# Reshaping a nanobody against a DUF4878 protein

The target is a DUF4878 domain-containing protein from Flavobacteriaceae, and the sequence used here may be just one domain of it. The binding site combines a hydrophobic patch, formed by helices and strands, with polar loops rich in acidic residues.

Target sequence: MKKILIPLLSLLFVACSGQTTSSPAEVAETVVVSFYTQDNGTLQKHTTKVSYESFMTVQALLTAEEKKASEFKVLDERIDADVAWIKFTSSYSDAPETFKLVKQNGQWKVTEKDEGEKGPF

Starting nanobody (VHH, 120 residues): QLQLQESGPGLVKPSETLSLTCTVSGGSGITGGEAWSWIRQPPGKGLEWIGHIRYSGIANYNPSLKNRVTISVDTSKNQFSLKLSSVTAADTAVYYCARIRISGFKIDSRGQGTLVTVSS

Structure prediction before any mutation:
Amino acid sequence: MKKILIPLLSLLFVACSGQTTSSPAEVAETVVVSFYTQDNGTLQKHTTKVSYESFMTVQALLTAEEKKASEFKVLDERIDADVAWIKFTSSYSDAPETFKLVKQNGQWKVTEKDEGEKGPF
Amino acid sequence: QLQLQESGPGLVKPSETLSLTCTVSGGSGITGGEAWSWIRQPPGKGLEWIGHIRYSGIANYNPSLKNRVTISVDTSKNQFSLKLSSVTAADTAVYYCARIRISGFKIDSRGQGTLVTVSS
């Protein structure tokens, strides 16, 4: 049928490609790397507004002058609906860290934990 | 609960070295994953970060102070210290020690502060 009309298929392809998102683990790595390299445009895109503002208050104190490979490694992951938890190590810290993430508008973003919240690990 | 307490002389003469110790008690003491920090507040001004040290002994300093500051840690005593050399009246401030959680990227514990006056 000539009306198969490749254009219609193209529209579906565009819609599908617009739904691709990074995983919680990929976002966690992006946040760690962008924080320590002071790539604040990328950092802001992958954090909630409140978390971004908090991160900016201490970034200069915490970041090393030397730019080194992150050596990011996931130790554990828990995803439950629109909340995720990623436990990881990196070259920037001398202990494992854990991020909470929430999905906003189809995209995972690192967020602050609620007061007293310990997470699943 | 974690407690931080500053100690050291409250009066230092110009050109001498300001020396403070922070004793960490309660909680898990000095641990990894944290930046064990020195911050100061000059009279009538905002907070100025001085630097921090990690459990591993790696320190980072405010570039404006880097040539005059040393921060050290003794994990066996749960203490970390500040030495600021060649002080002037501009170094008069309330000095605080603090814990900054790396994974939370915020100050979550701070000592009560100690006034250090630089005066003849």
């Amino acid at each position: 049928m000539k009306k198969i009309l490749i254009p219609l298929l193209s529209l579906l392809f565009v819609a599908c490609s617009g739904q691709t998102t990074s995983s919680p683990a990929e976002v966690a790595e992006t946040v760690v790397v962008s924080f320590y390299t002071q790539d604040n445009g990328t950092l802001q895109k992958h954090t909630t507004k409140v978390s971004y503002e908090s991160f900016m208050t201490v970034q200069a104190l915490l970041t090393a002058e030397e730019k080194k490979a992150s050596e990011f490694k996931v130790l554990d992951e828990r995803i439950d609906a629109d909340v995720a938890w990623i436990k990881f190590t990196s070259s920037y810290s001398d202990a494992p860290e854990t991020f909470k993430l929430v999905k906003q508008n189809g995209q995972w973003k690192v967020t602050e934990k609620d007061e007293g919240e310990k997470g699943p690990f | 609960q974690l407690q931080l307490q500053e100690s050291g002389p409250g009066l230092v003469k110009p050109s001498e070295t300001l020396s403070l110790t922070c004793t960490v008690s309660g909680g898990s003491g000095i641990t990894g994953g944290e930046a064990w920090s020195w911050i100061r507040q000059p009279p009538g001004k905002g907070l100025e970060w001085i630097g921090h040290i990690r459990y591993s002994g790696i320190a980072n300093y405010n570039p404006s102070l880097k040539n005059r500051v040393t921060i050290s840690v003794d994990t066996s005593k749960n203490q970390f210290s500040l030495k600021l050399s060649s002080v002037t009246a501009a170094d008069t401030a309330v000095y605080y020690c603090a814990r900054i959680r790396i994974s939370g990227f915020k100050i979550d514990s701070r000592g009560q502060g100690t006034l250090v006056t630089v005066s003849s």

All structures and binding outcomes here are computed predictions, and none comes from an experiment. Numbering runs sequentially along each chain, and residues belong to the binder unless marked as the target's.

At the start, CDR3 covers the hydrophobic patch: Ile100 rests on target Val58, Leu61 and Leu62, and Phe105 on target Phe35, Phe55 and Phe99. CDR1 and CDR2 hydrogen-bond to the target loop around Asp94. Each candidate adds substitutions to the best design so far, called the template, and is compared with it.

## Candidate 1

Gly33Ser + Arg101Met + Phe105His likely makes the nanobody a looser binder than the template. No reliable pose emerges, so the new contacts are unknown. Histidine is more polar than Phe105, which sits among three target phenylalanines, and it may weaken that packing when nothing else fills the space.

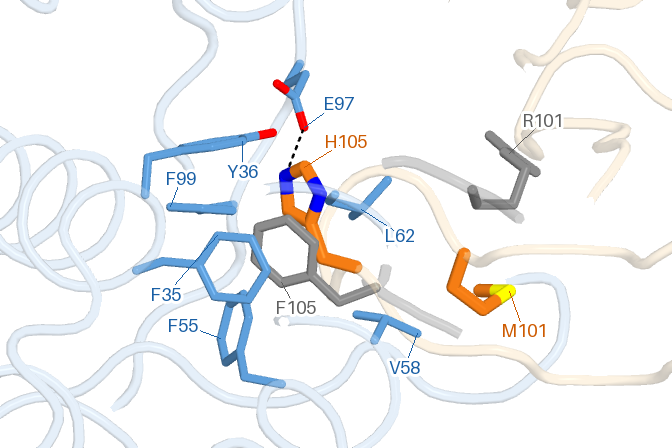
Phe105His and Arg101Met with target Phe35, Phe55 and Phe99; old side chains are gray, new ones orange and target residues blue. Here and below, any dashes link polar atoms that lie close in one sampled model; the description keeps to bonds found in a majority of the models.

## Candidate 2

For Gly33Ser + Ile102Leu + Lys106Tyr, the predicted outcome is a loss of affinity. In the template, the Gly33 backbone bonds to target Asp94, Ile102 lies against target Glu97, and Lys106 only grazes the surface. The variant cannot be placed with confidence, leaving the cause open.

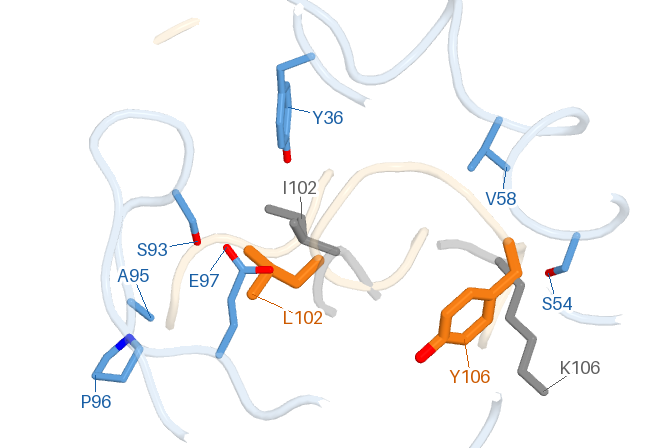
Ile102Leu and Lys106Tyr, overlaid on the template's pose, with target Ser54, Val58 and Glu97.

## Candidate 3

Predicted affinity for the Gly33Ser + Ala35Arg + Asn60Tyr variant goes up, and it becomes the template. In CDR1, Ala35 hardly reached target Leu62, whereas the longer Arg35 packs against it and hydrogen-bonds to the backbone of target Tyr92.

Ser33 gives up glycine's bond to target Asp94, but the neighboring Gly32 backbone now bonds to target Ser93, Asp94 and Ala95. Tyr60, in CDR2, only brushes target Ala64 and Glu65. A better-seated CDR1 plausibly explains the gain, though no single substitution can claim it.

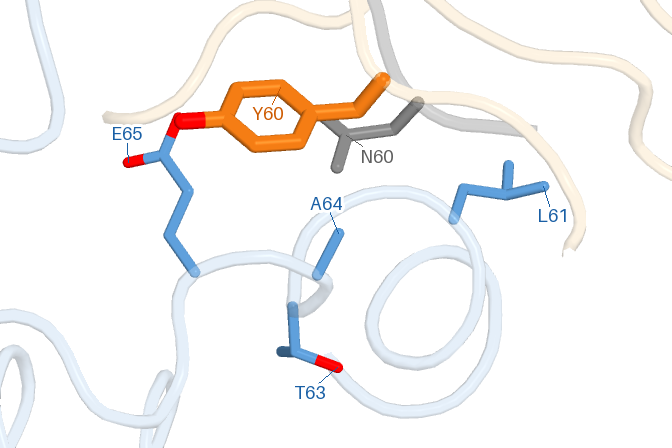
Asn60Tyr with target Leu61, Ala64 and Glu65.

## Candidate 4

Following Tyr55Pro + Phe105His + Lys106Tyr, the modelled complex is less stable. Proline has no backbone NH, consistent with the loss of Tyr55's backbone bond to target Asp94. His105 no longer packs against target Phe55 and Phe99, and uncharged Tyr106 cannot keep lysine's salt bridge to target Glu112. Any of these losses could matter.

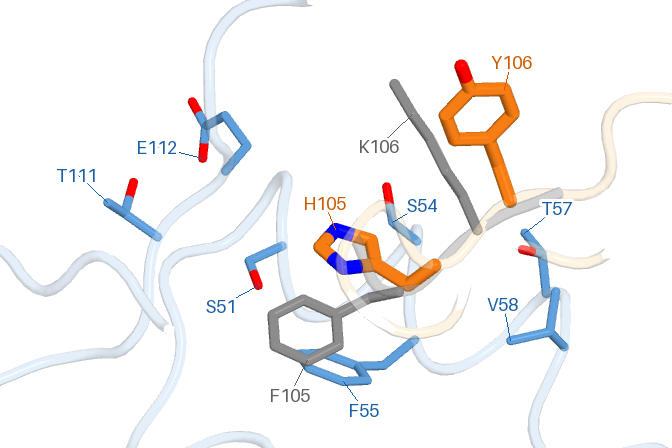
Phe105His and Lys106Tyr with target Ser54, Phe55 and Glu112.

## Candidate 5

According to the prediction, the Tyr55Pro + Ile102Met + Phe105His variant binds worse than the template. This time His105 stays among the target's phenylalanines, and Met102 reaches target Tyr36 and Leu62. Pro55 again loses the bond to target Asp94, which makes this CDR2 substitution a reasonable suspect.

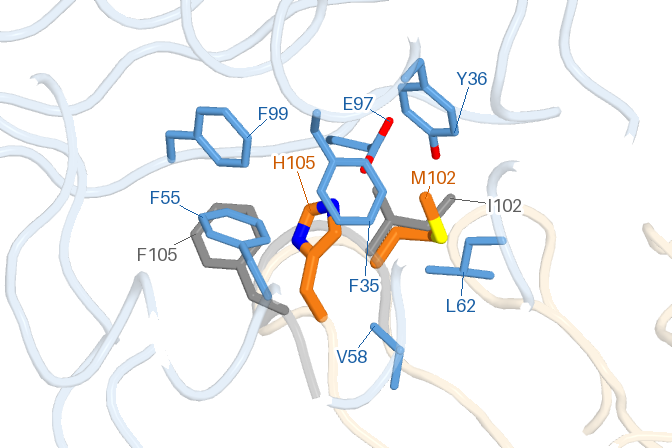
Phe105His and Ile102Met with target Phe35, Tyr36, Phe55 and Phe99.

## Candidate 6

Arg35Tyr + Lys106Tyr + Ile107Thr is expected to loosen binding. Tyr35 still touches target Leu62 but trades the bond to target Tyr92 for one to target Tyr36. The Lys106 salt bridge disappears, and Thr107 makes no lasting contact. The nanobody also shifts: Ile102 gains aromatic neighbors while Gly32 loses all its loop hydrogen bonds, apparently a poor exchange.

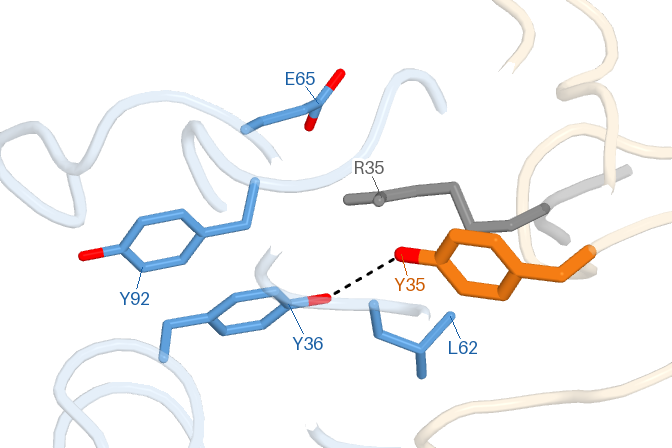
Arg35Tyr with target Tyr36, Leu62 and Tyr92.

## Candidate 7

With Arg35Trp + Arg54Leu + Gly104Glu, the prediction is a large loss of affinity, and no dependable pose is found. In the template, Arg54 of CDR2 forms a salt bridge with target Asp94 and bonds to the backbone of target Ser91. A leucine side chain can do neither. Removing two arginines while adding a glutamate near target Glu112 probably also suits this acidic surface poorly.

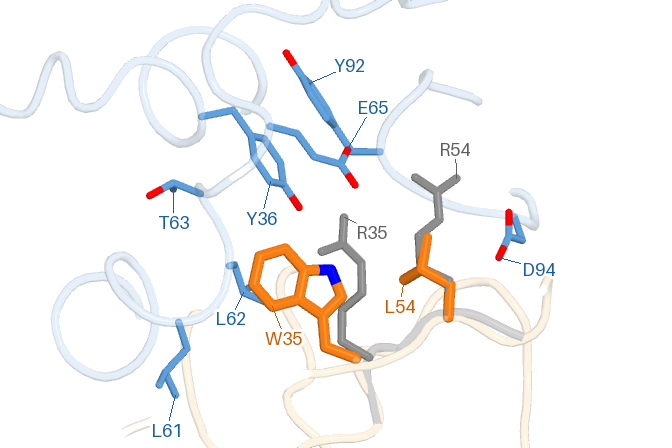
Arg54Leu and Arg35Trp, overlaid on the template's pose, with target Leu62, Tyr92 and Asp94.

## Candidate 8

Computed affinity for Ile100Met + Ile102Phe + Ser103Thr goes down. Met100 keeps target Leu62 but loses target Leu61. Phe102 reaches target Val32, Phe35 and Tyr36, while Thr103 touches more of the strands but drops serine's hydrogen bond to target Glu97. Touching more residues with CDR3 does not necessarily mean fitting them better.

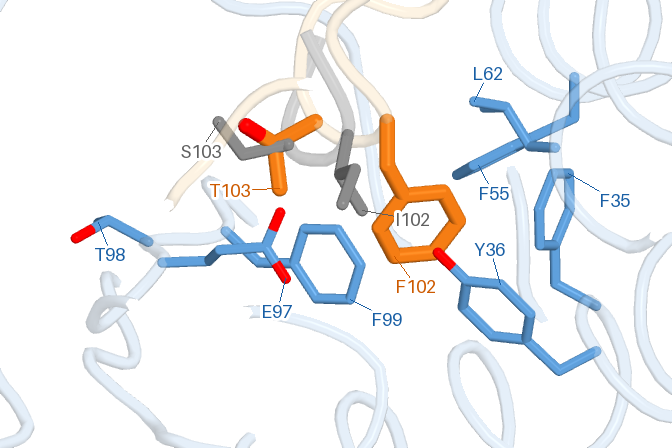
Ile102Phe and Ser103Thr with target Phe35, Tyr36, Glu97 and Phe99.

## Candidate 9

After Gly32Asn + Ser33Gly + Ser103Lys, the complex is predicted to be far less stable, and its geometry is uncertain. Glycine allows unusual backbone angles, which position 32 may need to bond to the target loop. Lys103 also puts a long, charged chain where serine lay against target Glu97 and Phe99. Either could disturb the fit.

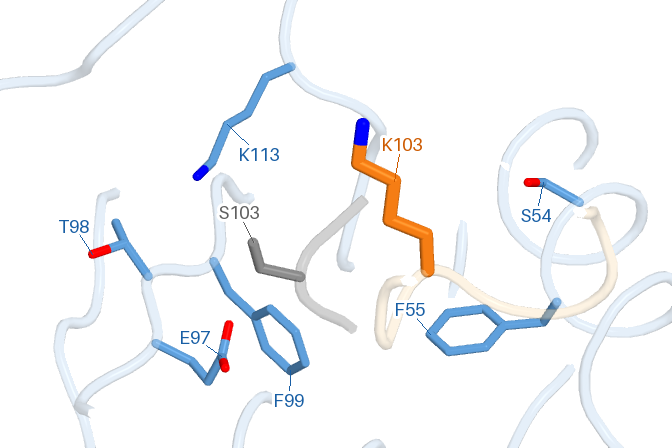
Ser103Lys, overlaid on the template's pose, with target Glu97, Phe99 and Lys113.

## Candidate 10

The Tyr60Asn + Arg101Tyr + Lys106Tyr variant is predicted to bind much worse than the template, with no trustworthy pose. It removes the charge that pairs with target Glu112. However, Tyr60 makes only glancing contacts and Arg101 no steady ones, so the template's contacts do not readily explain so large a drop.

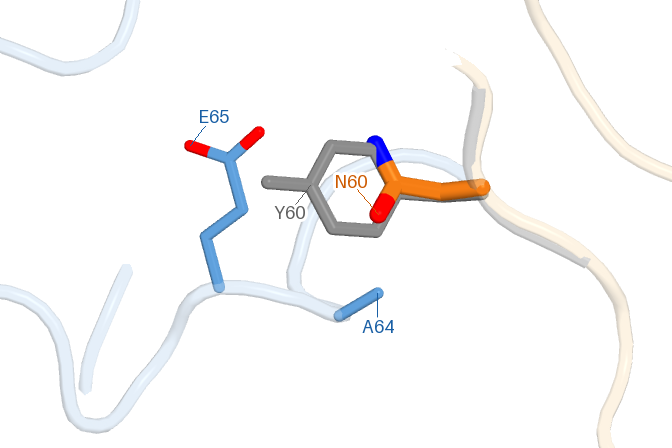
Tyr60Asn, overlaid on the template's pose, with target Ala64 and Glu65.

## Candidate 11

Arg35Lys + Ile102Leu + Ile107Thr leaves predicted binding neither tighter nor looser, so the template stays. Lys35 preserves arginine's contacts and adds a salt bridge to target Glu65 and a hydrogen bond to target Tyr36. In a shifted pose, Thr107 meets target Val58, and Leu102 settles against target Phe35, Tyr36, Phe55 and Phe99, while Phe105 lets go of the last two. Gains and losses seem to cancel.

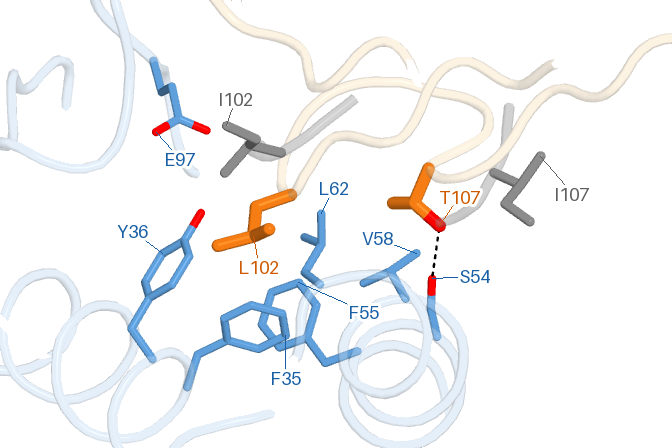
Ile102Leu and Ile107Thr with target Phe35, Tyr36, Phe55 and Val58.

## Candidate 12

For Ser33Gly + Tyr60Asn + Ile102Met, the computed result is a loss of affinity. Met102 spreads across the target's aromatic cluster, and Asn60 just skims target Glu65. Gly33 recovers its bond to target Asp94, but Gly32 loses its bonds to that loop. As in candidate 6, extra hydrophobic contact may not make up for a weaker CDR1 attachment.

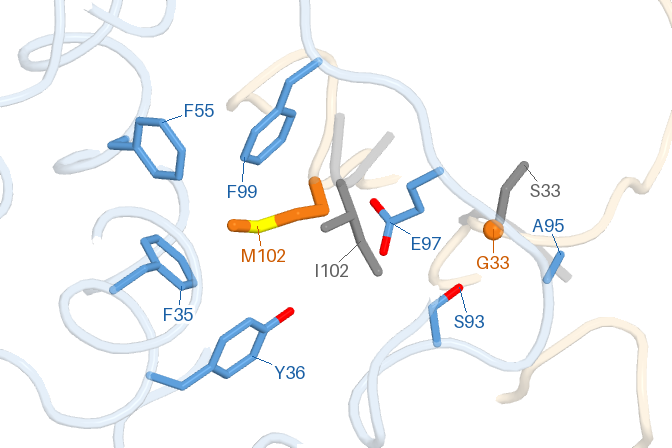
Ile102Met and Ser33Gly with target Phe35, Phe55, Ser93 and Ala95.

## Candidate 13

Predicted affinity for Ser33Asn + Arg35Leu + Phe105Tyr falls sharply. With no reliable pose, only the old contacts offer clues. Leucine cannot reproduce Arg35's hydrogen bond to target Tyr92, and Tyr105 could push a hydroxyl into the nonpolar surroundings of target Phe55 and Phe99.

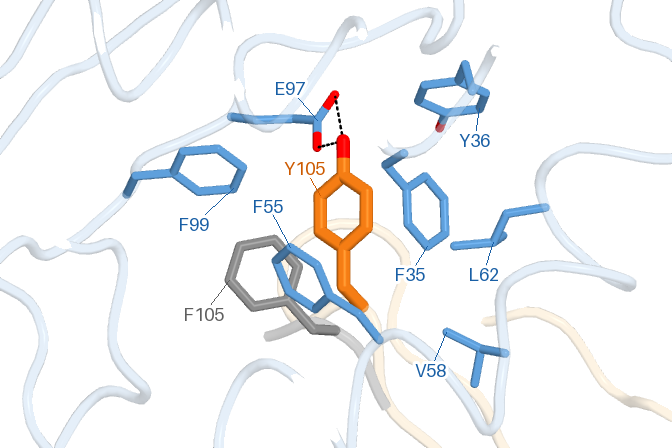
Phe105Tyr with target Phe35, Phe55 and Phe99.

## Candidate 14

Following Ser33Pro + Ser103Phe + Phe105Tyr, the modelled complex is much less stable and has no well-defined pose. Proline may distort the backbone beside Gly32, and Phe103 lacks the hydroxyl that lets serine bond to target Glu97. Tyr105 features in another steep loss, though its own share cannot be separated.

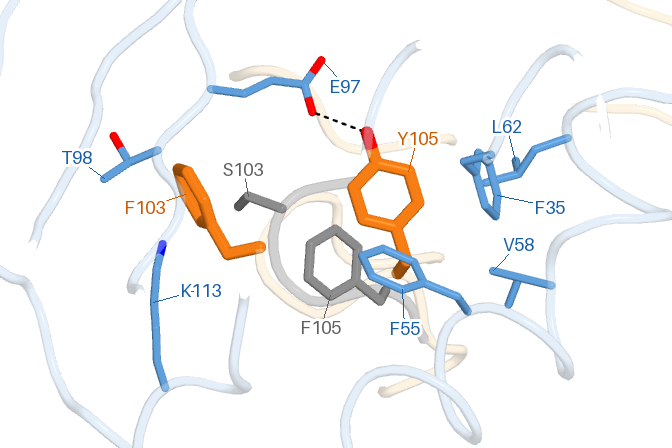
Phe105Tyr and Ser103Phe with target Phe35, Phe55 and Glu97.

## Candidate 15

According to the prediction, Ile102Met + Ser103Tyr + Phe105His binds far better, and this variant becomes the template. Where Ile102 lay against target Ser93 and Glu97, flexible Met102 fits among target Phe35, Tyr36, Phe55 and Phe99. Tyr103 gives up serine's bond to target Glu97 and packs against target Phe55, Thr98, Phe99, Val110 and Lys113. It also hydrogen-bonds to the backbone of target Lys100 and Thr111.

His105 makes no steady contact, so positions 102 and 103 appear to take over the aromatic cluster. Lys106 now engages target Ser54 and Val58, while His52 and Gly32 each give up some contact. Candidate 5 also carries Met102 and His105, which points toward Tyr103 as important, but its additional Pro55 prevents a clean comparison.

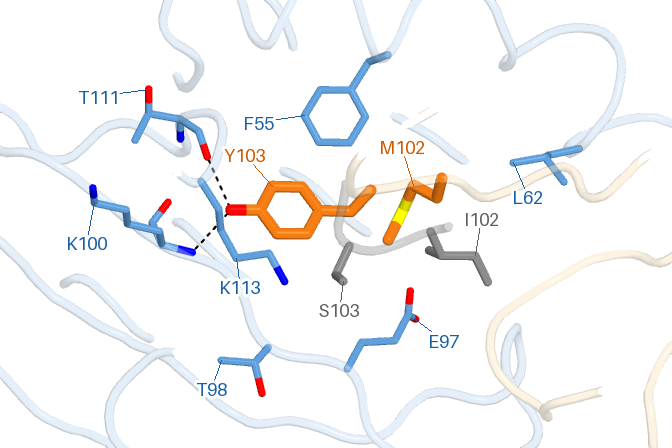
Ser103Tyr and Ile102Met with target Phe55, Lys100, Thr111 and Lys113.

## Candidate 16

Tyr55Val + Tyr60Asn + Lys106Tyr is expected to make a far looser binder, and the template stays. All three original residues touch the target: Tyr55 bonds through its backbone to target Asp94, Tyr60 leans on target Glu65, and Lys106 meets target Ser54 and Val58. Disturbing them together may explain the loss, but there is no firm pose to check.

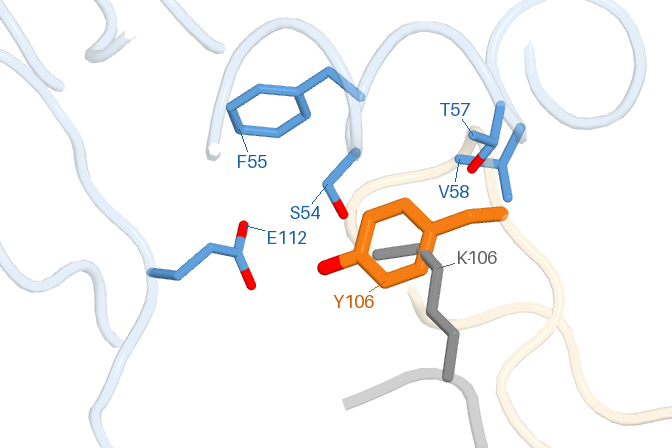
Lys106Tyr, overlaid on the template's pose, with target Ser54, Val58 and Glu112.

## The final design

Candidate 15 is the best overall, with a confidently modelled interface and far better predicted binding than the start. It carries Gly33Ser + Ala35Arg + Asn60Tyr from candidate 3, together with Ile102Met + Ser103Tyr + Phe105His.

Final sequence: QLQLQESGPGLVKPSETLSLTCTVSGGSGITGSERWSWIRQPPGKGLEWIGHIRYSGIAYYNPSLKNRVTISVDTSKNQFSLKLSSVTAADTAVYYCARIRMYGHKIDSRGQGTLVTVSS

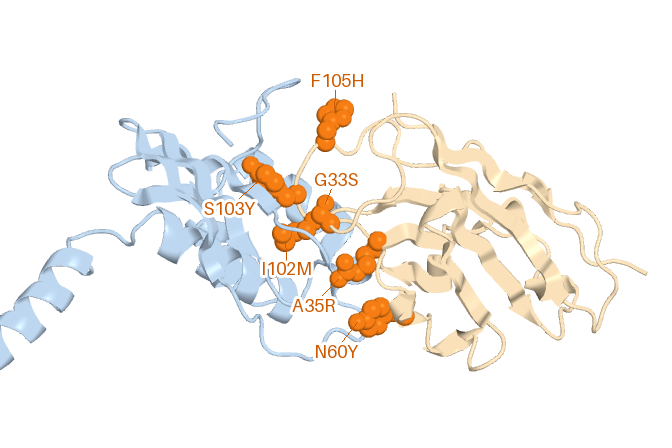
The whole final complex, with the target pale blue, the binder pale orange and side chains that differ from the start as orange spheres.

## What this target wants

The predictions favor a CDR3 that covers the hydrophobic patch. That means an aliphatic Ile100 on the target's Val58, Leu61 and Leu62, a flexible, nonpolar Met102 in the aromatic cluster, and Tyr103, which offers both a ring for packing and a hydroxyl for hydrogen bonding. With these in place, position 105 need not make contact.

They also favor a polar grip on the loop around target Asp94, supplied by Gly32, Arg54, Tyr55 and Ser56, with Ser33 alongside. Position 35 suits a long, positive side chain: Arg35 ultimately pairs with target Glu66, and lysine appears tolerated. Framework Trp49, Tyr60 and Lys106 complete the interface.

Since substitutions always come in groups, the warnings are inferences. Predicted binding falls in every candidate that replaces Arg35 or Arg54 with an uncharged residue, changes Gly32, Tyr55 or Tyr60, or puts tyrosine at 105 or 106. The predictions favor adding hydrophobic packing while keeping the hydrogen bonds that hold the acidic loop.